Q: The target is the chemotaxis protein CheW from an unclassified Bordetella.

Target sequence: MEKLINNEWLIFRCGKQEYGIDILNVQELRGYEPEMVTRVAKSAEHVQGLINLRGQIIPVIDLRIVLQISEIEVNDKTVIVILNLEERMVGVIVDSVSDVLVIEQDAIQPAPKTQDMGQTRSLLGLATSENRLIQLLDISSVIGDSADDIEGQLAG

Starting binder sequence: GEPVISEETALKIAKRLIRARRKQGRPVNFPYLELPDDKKPYFFVKEGPDTVEIRAGGKSDYVPYRLDPASLESDSDDVRLVRLQ

A: Every structure and outcome here comes from computational prediction, with nothing measured in a laboratory.

Q: What does L33Y do? The binder's loop residue Leu33 rests against the target's Arg54.

A: The predicted effect is neutral, so the starting design remains the incumbent. Tyr33 finds no lasting partner, which suggests that the leucine's contact contributes little in this design.

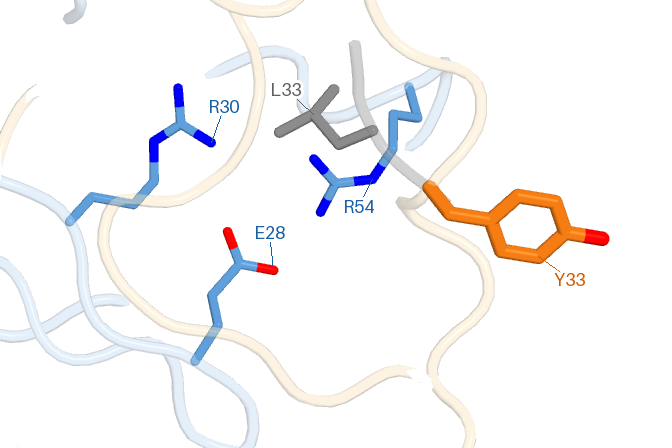
L33Y beside target Glu28, Arg30 and Arg54, with the old side chain in gray, the new one in orange and target residues in blue. Dashes in these pictures mark polar contacts in a single prediction; the text goes by what most predictions agree on, which may be fewer bonds.

Q: What about E34P+R55Y? Neither Glu34, in a binder loop, nor Arg55, in its second strand, has a stable target contact.

A: The pair is expected to enhance affinity and becomes the incumbent. Pro34 grazes the target's Arg54, while Tyr55 makes no consistent contact. Proline may stiffen the loop in a useful shape, but neither mutation can be credited separately.

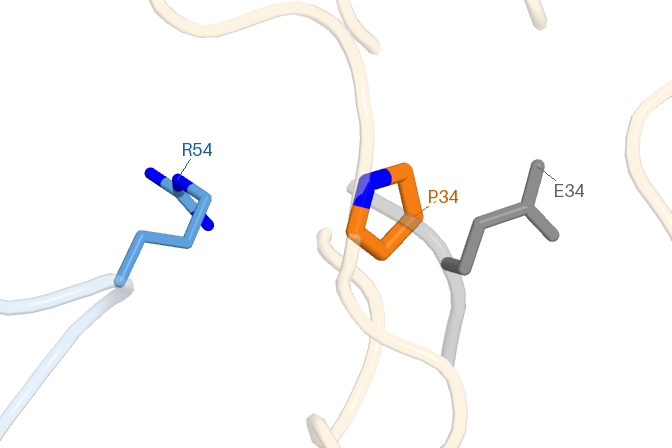
E34P with target Arg54.

Q: Gln24, in the binder's first helix, lies against the target's Leu24. How does Q24Y fare?

A: Its predicted effect is negative. Tyr24 keeps that contact and reaches the target's Ile5, but binder Leu17 loses target Val26, and binder Pro41 loses target Arg30. Accommodating the ring may cost packing elsewhere.

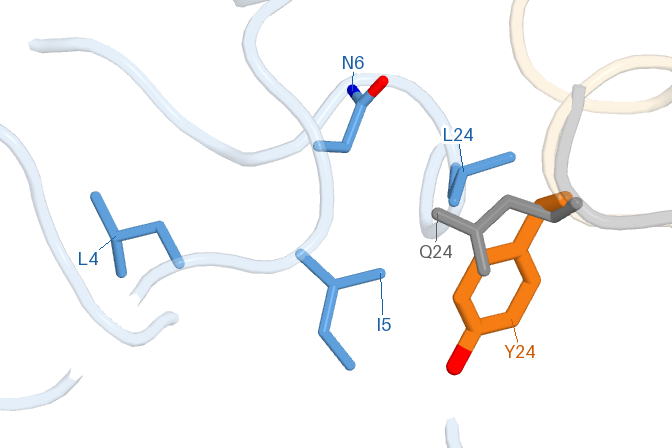
Q24Y among target Leu4, Ile5, Asn6 and Leu24.

Q: Next is R16N+Y42W. The binder's helical Arg16 forms a salt bridge with target Glu8 and touches Val100. Its loop residue Tyr42 sits against target Leu29, Arg30 and Gly31, hydrogen bonding to the backbones of Leu29 and Gly31.

A: A large reduction in affinity is expected, and the binder cannot be placed reliably. Asparagine lacks arginine's charge and reach, and tryptophan needs more room than tyrosine, so either could be responsible.

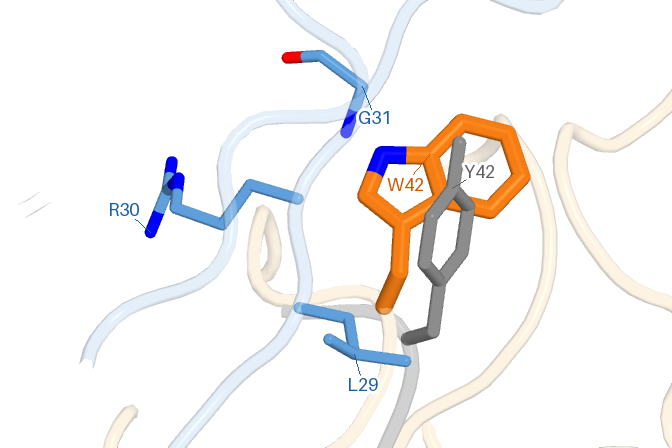
Y42W with target Leu29, Arg30 and Gly31.

Q: And K23E+F43A? The binder's helical Lys23 has no regular partner, while Phe43, in its first strand, leans on target Leu29.

A: The predicted effect is strongly negative, with no trustworthy bound arrangement. Removing the ring plausibly strips hydrophobic cover from Leu29, though the charge reversal could also contribute.

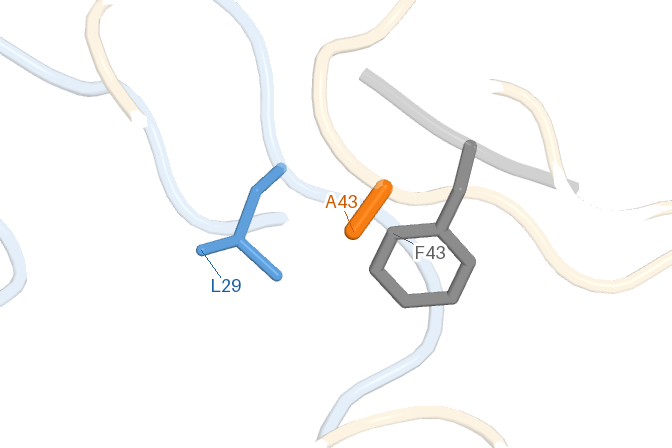
F43A with target Leu29.

Q: Ala20, in the binder's helix, nestles against target Leu24. What happens with A20Q?

A: Affinity is expected to fall. Gln20 still meets Leu24, but the binder shifts. Its Val4 picks up target Val79, while its Ile13 and Leu17 lose target Leu29 and Val26. A small side chain probably lets the helix sit closer.

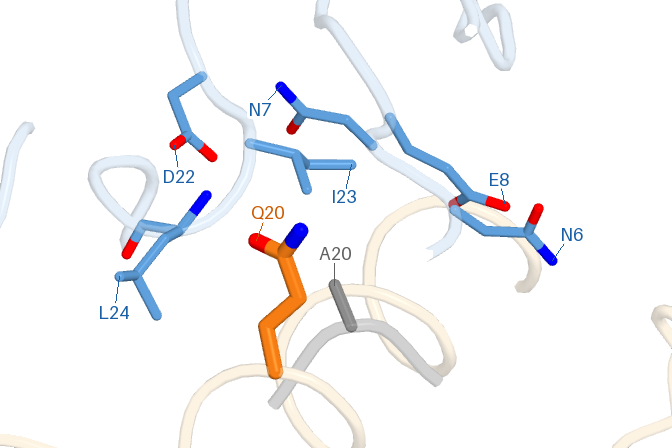
A20Q near target Glu8, Ile23 and Leu24.

Q: R26F+K39E changes two binder loop residues. Arg26 brushes target Leu24, and Lys39 makes a salt bridge with target Glu33 and a backbone hydrogen bond to target Arg30.

A: This mutant has a negative predicted effect. Phe26 finds no firm contact, and Glu39 keeps only the hydrogen bond. The binder moves, separating its Ile13 from target Leu29. That lost packing may matter, but the blame cannot be divided between the mutations.

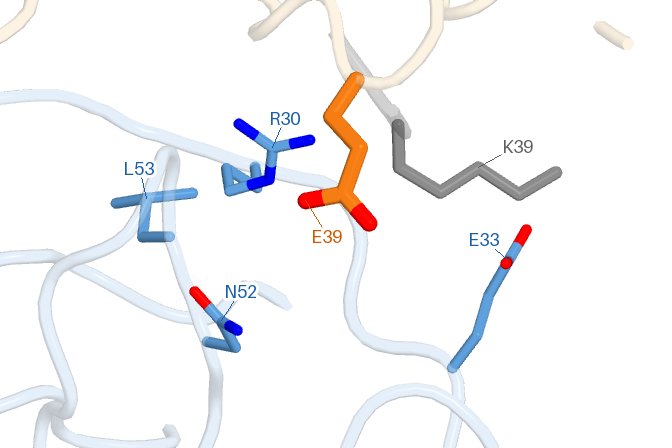
K39E near target Arg30 and Glu33.

Q: What of A20S+P31K? The binder's Ala20 touches target Leu24, and its loop residue Pro31 skims target Gln27, Glu28 and Arg54.

A: Together they are expected to reduce affinity. Ser20 keeps Leu24 and hydrogen bonds to target Glu8, while Lys31 has no settled contact. The binder shifts, with the same gain and losses at its Val4, Ile13 and Leu17 as in A20Q. This hints that position 20 prefers alanine to polar residues, although P31K clouds the comparison.

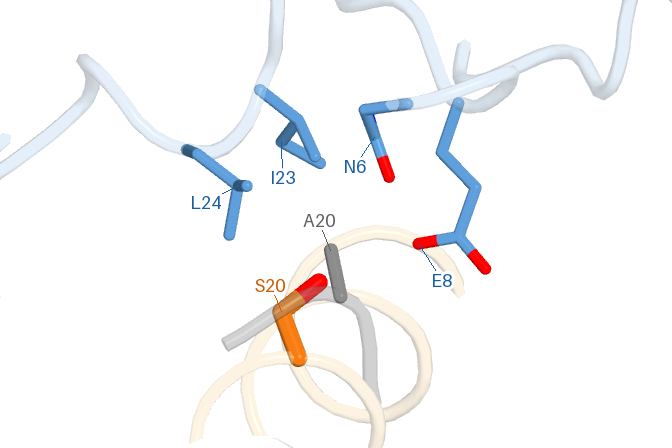
A20S near target Glu8, Ile23 and Leu24.

Q: In F30L+K39D, the binder's loop residue Phe30 starts against target Gln27, and Lys39 starts bonded to target Glu33 and Arg30. What follows?

A: Predicted affinity is essentially unchanged, and the incumbent stays. Leu30 keeps Gln27, and Asp39 forms salt bridges with target Arg30 and Arg54. As the binder shifts, its Arg21 and Pro34 gain hydrogen bonds to target Leu24 and Arg54, but its Leu17 loses target Val26. Gains and losses may cancel, and a positive charge at 39 appears dispensable here.

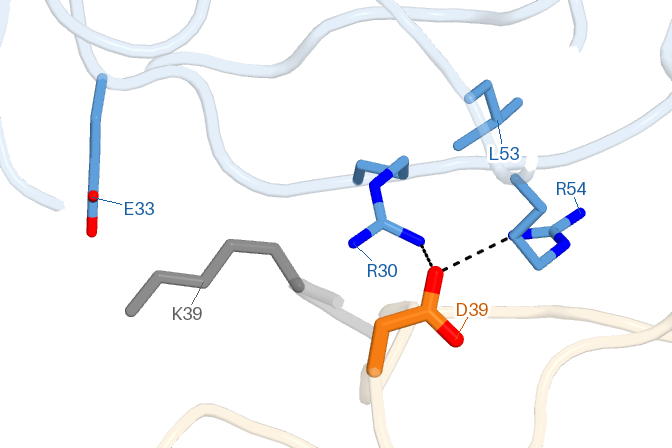
K39D near target Arg30, Glu33 and Arg54.

Q: The binder's Val4, in its opening loop, contacts target Asp76 and Lys77. What does V4A bring?

A: A positive predicted effect, so it joins E34P+R55Y in the incumbent. Ala4 touches only Lys77. A smaller side chain may fit this charged loop more easily, though the contacts alone do not explain the gain.

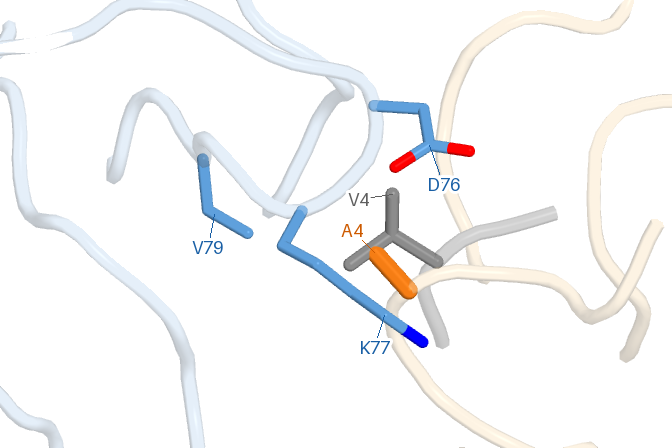
V4A with target Asp76, Lys77 and Val79.

Q: How about L35R? Leu35, in a binder loop, only just reaches target Arg54.

A: No real change in affinity is expected, and the mutation is not kept. Arg35 has no persistent contact, while binder Lys39 gains packing against target Glu33. Position 35 seems peripheral.

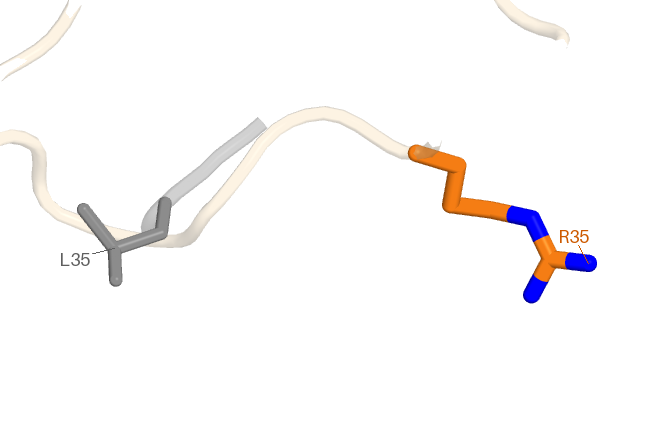
L35R, with the old binder laid onto the new pose and no target residue close enough to draw.

Q: K59N replaces a binder loop lysine that has no stable target partner. What is the result?

A: The predicted effect is neutral, leaving the incumbent in place. Asn59 also lacks a partner, and binder Lys39 again settles against target Glu33. The charge at 59 apparently matters little.

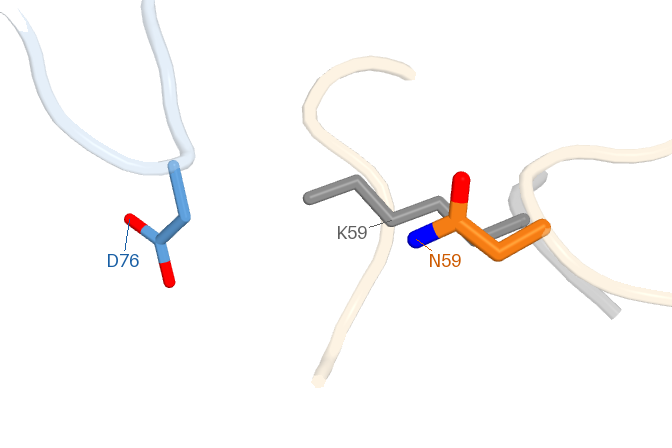
K59N with target Asp76.

Q: Ala56, in the binder's second strand, likewise makes no lasting target contact. What does A56F do?

A: It is expected to reduce affinity. Phe56 does not engage the target either, yet binder Asp38 loses its salt bridge with target Arg30. The bulky ring may disturb the binder's own packing and so displace that loop.

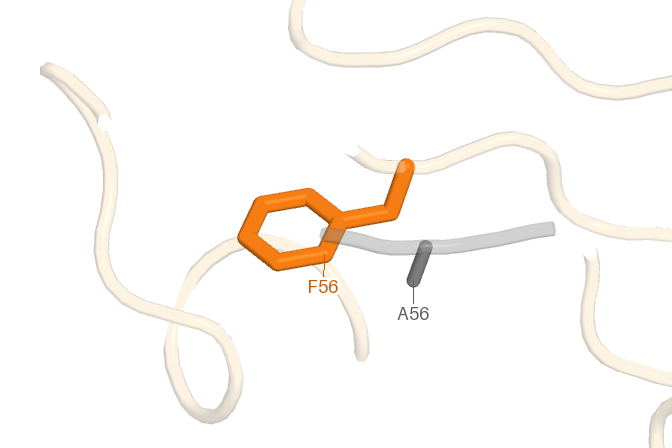
A56F, with no target residue close enough to draw.

Q: Consider Y42H. The binder's Tyr42 lies along target Leu29, Arg30 and Gly31, with a backbone-to-backbone hydrogen bond to Leu29.

A: The predicted effect is negative. His42 retains only Arg30, and the hydrogen bond disappears. Binder Ile5 and Pro41 also lose target Val97 and Glu28. The smaller, more polar ring probably fills this site less well.

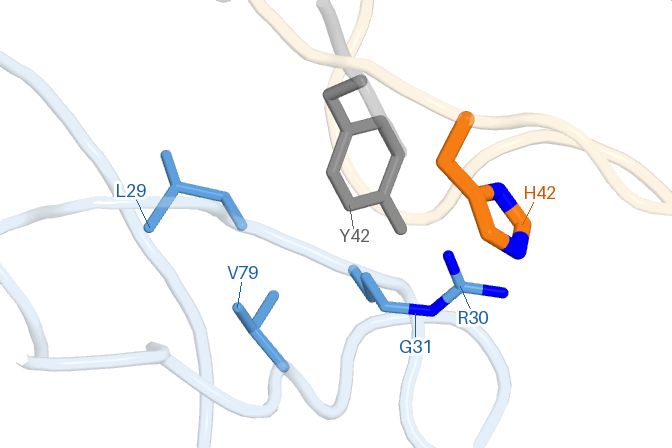
Y42H with target Leu29, Arg30, Gly31 and Val79.

Q: And Y42W alone, replacing that same tyrosine on the target's strand?

A: Lower affinity is expected. Trp42 keeps the backbone bond and contacts target Leu29, Arg30, Val79 and Val97. However, binder Ile5 loses target Leu29 and Val97, and binder Lys12 loses packing on target Val100. Tryptophan seems to crowd out Ile5, making tyrosine the best fit of the three rings. The steeper drop with R16N+Y42W suggests that losing Arg16 also hurts, although the incumbents differ.

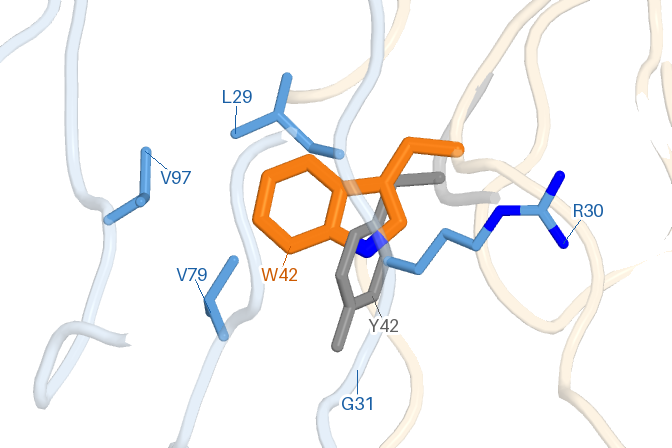
Y42W with target Leu29, Arg30, Gly31, Val79 and Val97.

Q: I5Q+P41S alters two binder loop positions. Ile5 sits on target Leu29 and Val97, and Pro41 on target Glu28 and Arg30. How does it compare?

A: Its predicted effect is negative. The binder docks differently, and neither new residue holds a contact. Polar glutamine probably suits the hydrophobic patch poorly, and serine may loosen the loop, but their effects cannot be separated.

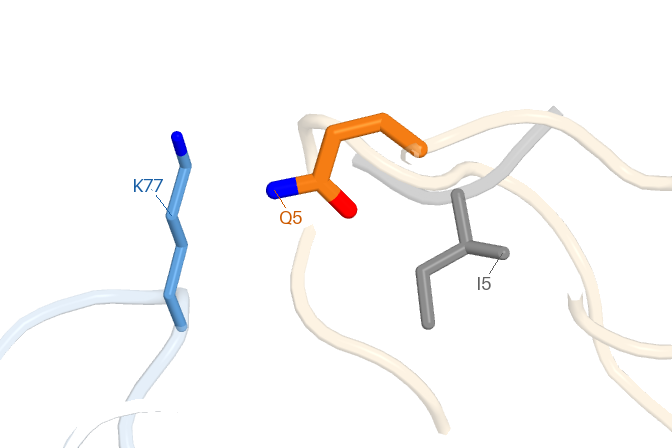
I5Q near target Lys77, with the old binder laid onto the new pose.

Q: The binder's helical Arg21 hydrogen bonds to the backbone of target Val26. What comes of R21K?

A: It is expected to enhance affinity greatly and is carried into the incumbent. Lys21 bonds to the backbone of target Leu24 instead and packs against that residue. Binder Phe30 gains a backbone hydrogen bond to target Gln27 and contact with target Glu87. With the charge unchanged, lysine's slimmer tip probably lets the helix and following loop seat better.

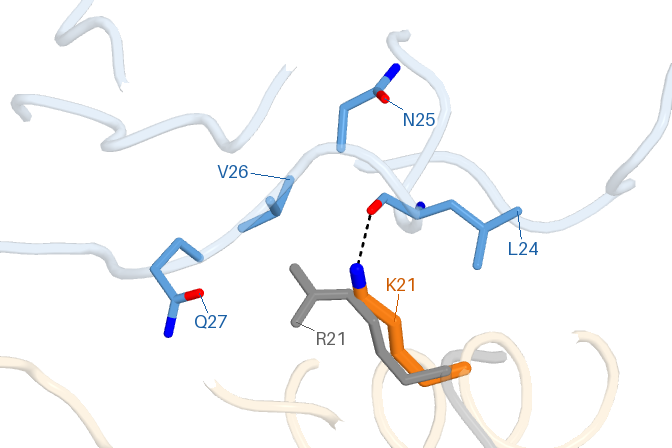
R21K with target Leu24, Asn25, Val26 and Gln27.

Q: What about K12V+P41L? The binder's helical Lys12 makes a salt bridge with target Asp99 and lies on Val100, while its Pro41 touches target Glu28.

A: The predicted effect is strongly negative. Val12 has no stable contact, whereas Leu41 keeps Glu28. Binder Tyr32 gains packing on target Arg54, and binder Lys40 a backbone bond with target Gly31, but binder Phe30 loses target Gln27, Glu87 and Met89. The missing salt bridge is a plausible cause, though replacing the proline may also reshape the loop.

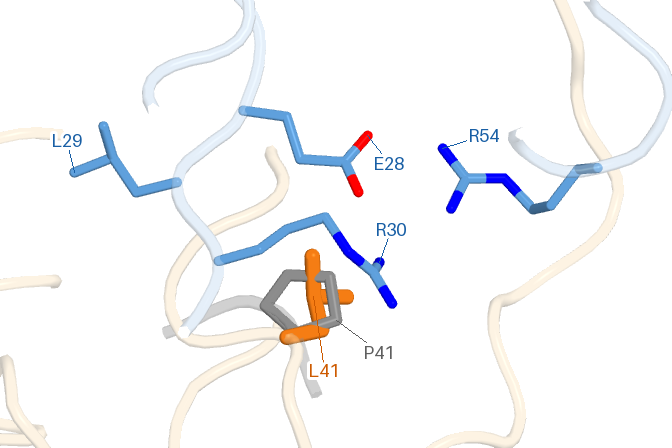
P41L with target Glu28, Leu29, Arg30 and Arg54.

Q: Which design is best overall?

A: The one carrying V4A+R21K+E34P+R55Y. It has a confidently modelled interface and is expected to bind far better than the start.

Final sequence: GEPAISEETALKIAKRLIRAKRKQGRPVNFPYLPLPDDKKPYFFVKEGPDTVEIYAGGKSDYVPYRLDPASLESDSDDVRLVRLQ

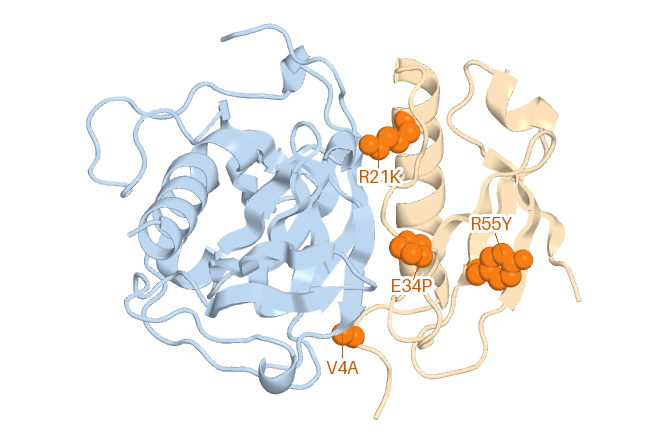
The final complex, with the target in pale blue, the binder in pale orange and side chains that differ from the start as orange spheres.

Q: What does this target want from a binder?

A: The predictions favor hydrophobic cover for the target's Leu29, supplied by binder Ile5, Ile13, Tyr42 and Phe43. Tyrosine suits position 42, where it also pairs backbones with Leu29. Along the binder's helix, they favor long basic residues at 12 and 16 facing target Asp99 and Glu8, leucine at 17 against target Ile23, and alanine at 20 and lysine at 21 against target Leu24. The evidence for positions 5, 12, 16 and 43 comes from paired mutations, and for 13 and 17 only from contacts.

In the binder's loops, they favor a small residue at 4 and, less certainly, proline at 34, which joins Leu33 and Pro36 around target Arg54. Binder Phe30 meets target Gln27, Glu87 and Met89, while binder Asp38 and Lys40 complement target Arg30 and Glu33. Binder positions 35 and 59 tolerate the substitutions tried.

The predictions disfavor polar replacements at binder position 20, bulky rings at 24 or 56, and histidine or tryptophan at 42. An added contact tends not to help when it displaces existing packing.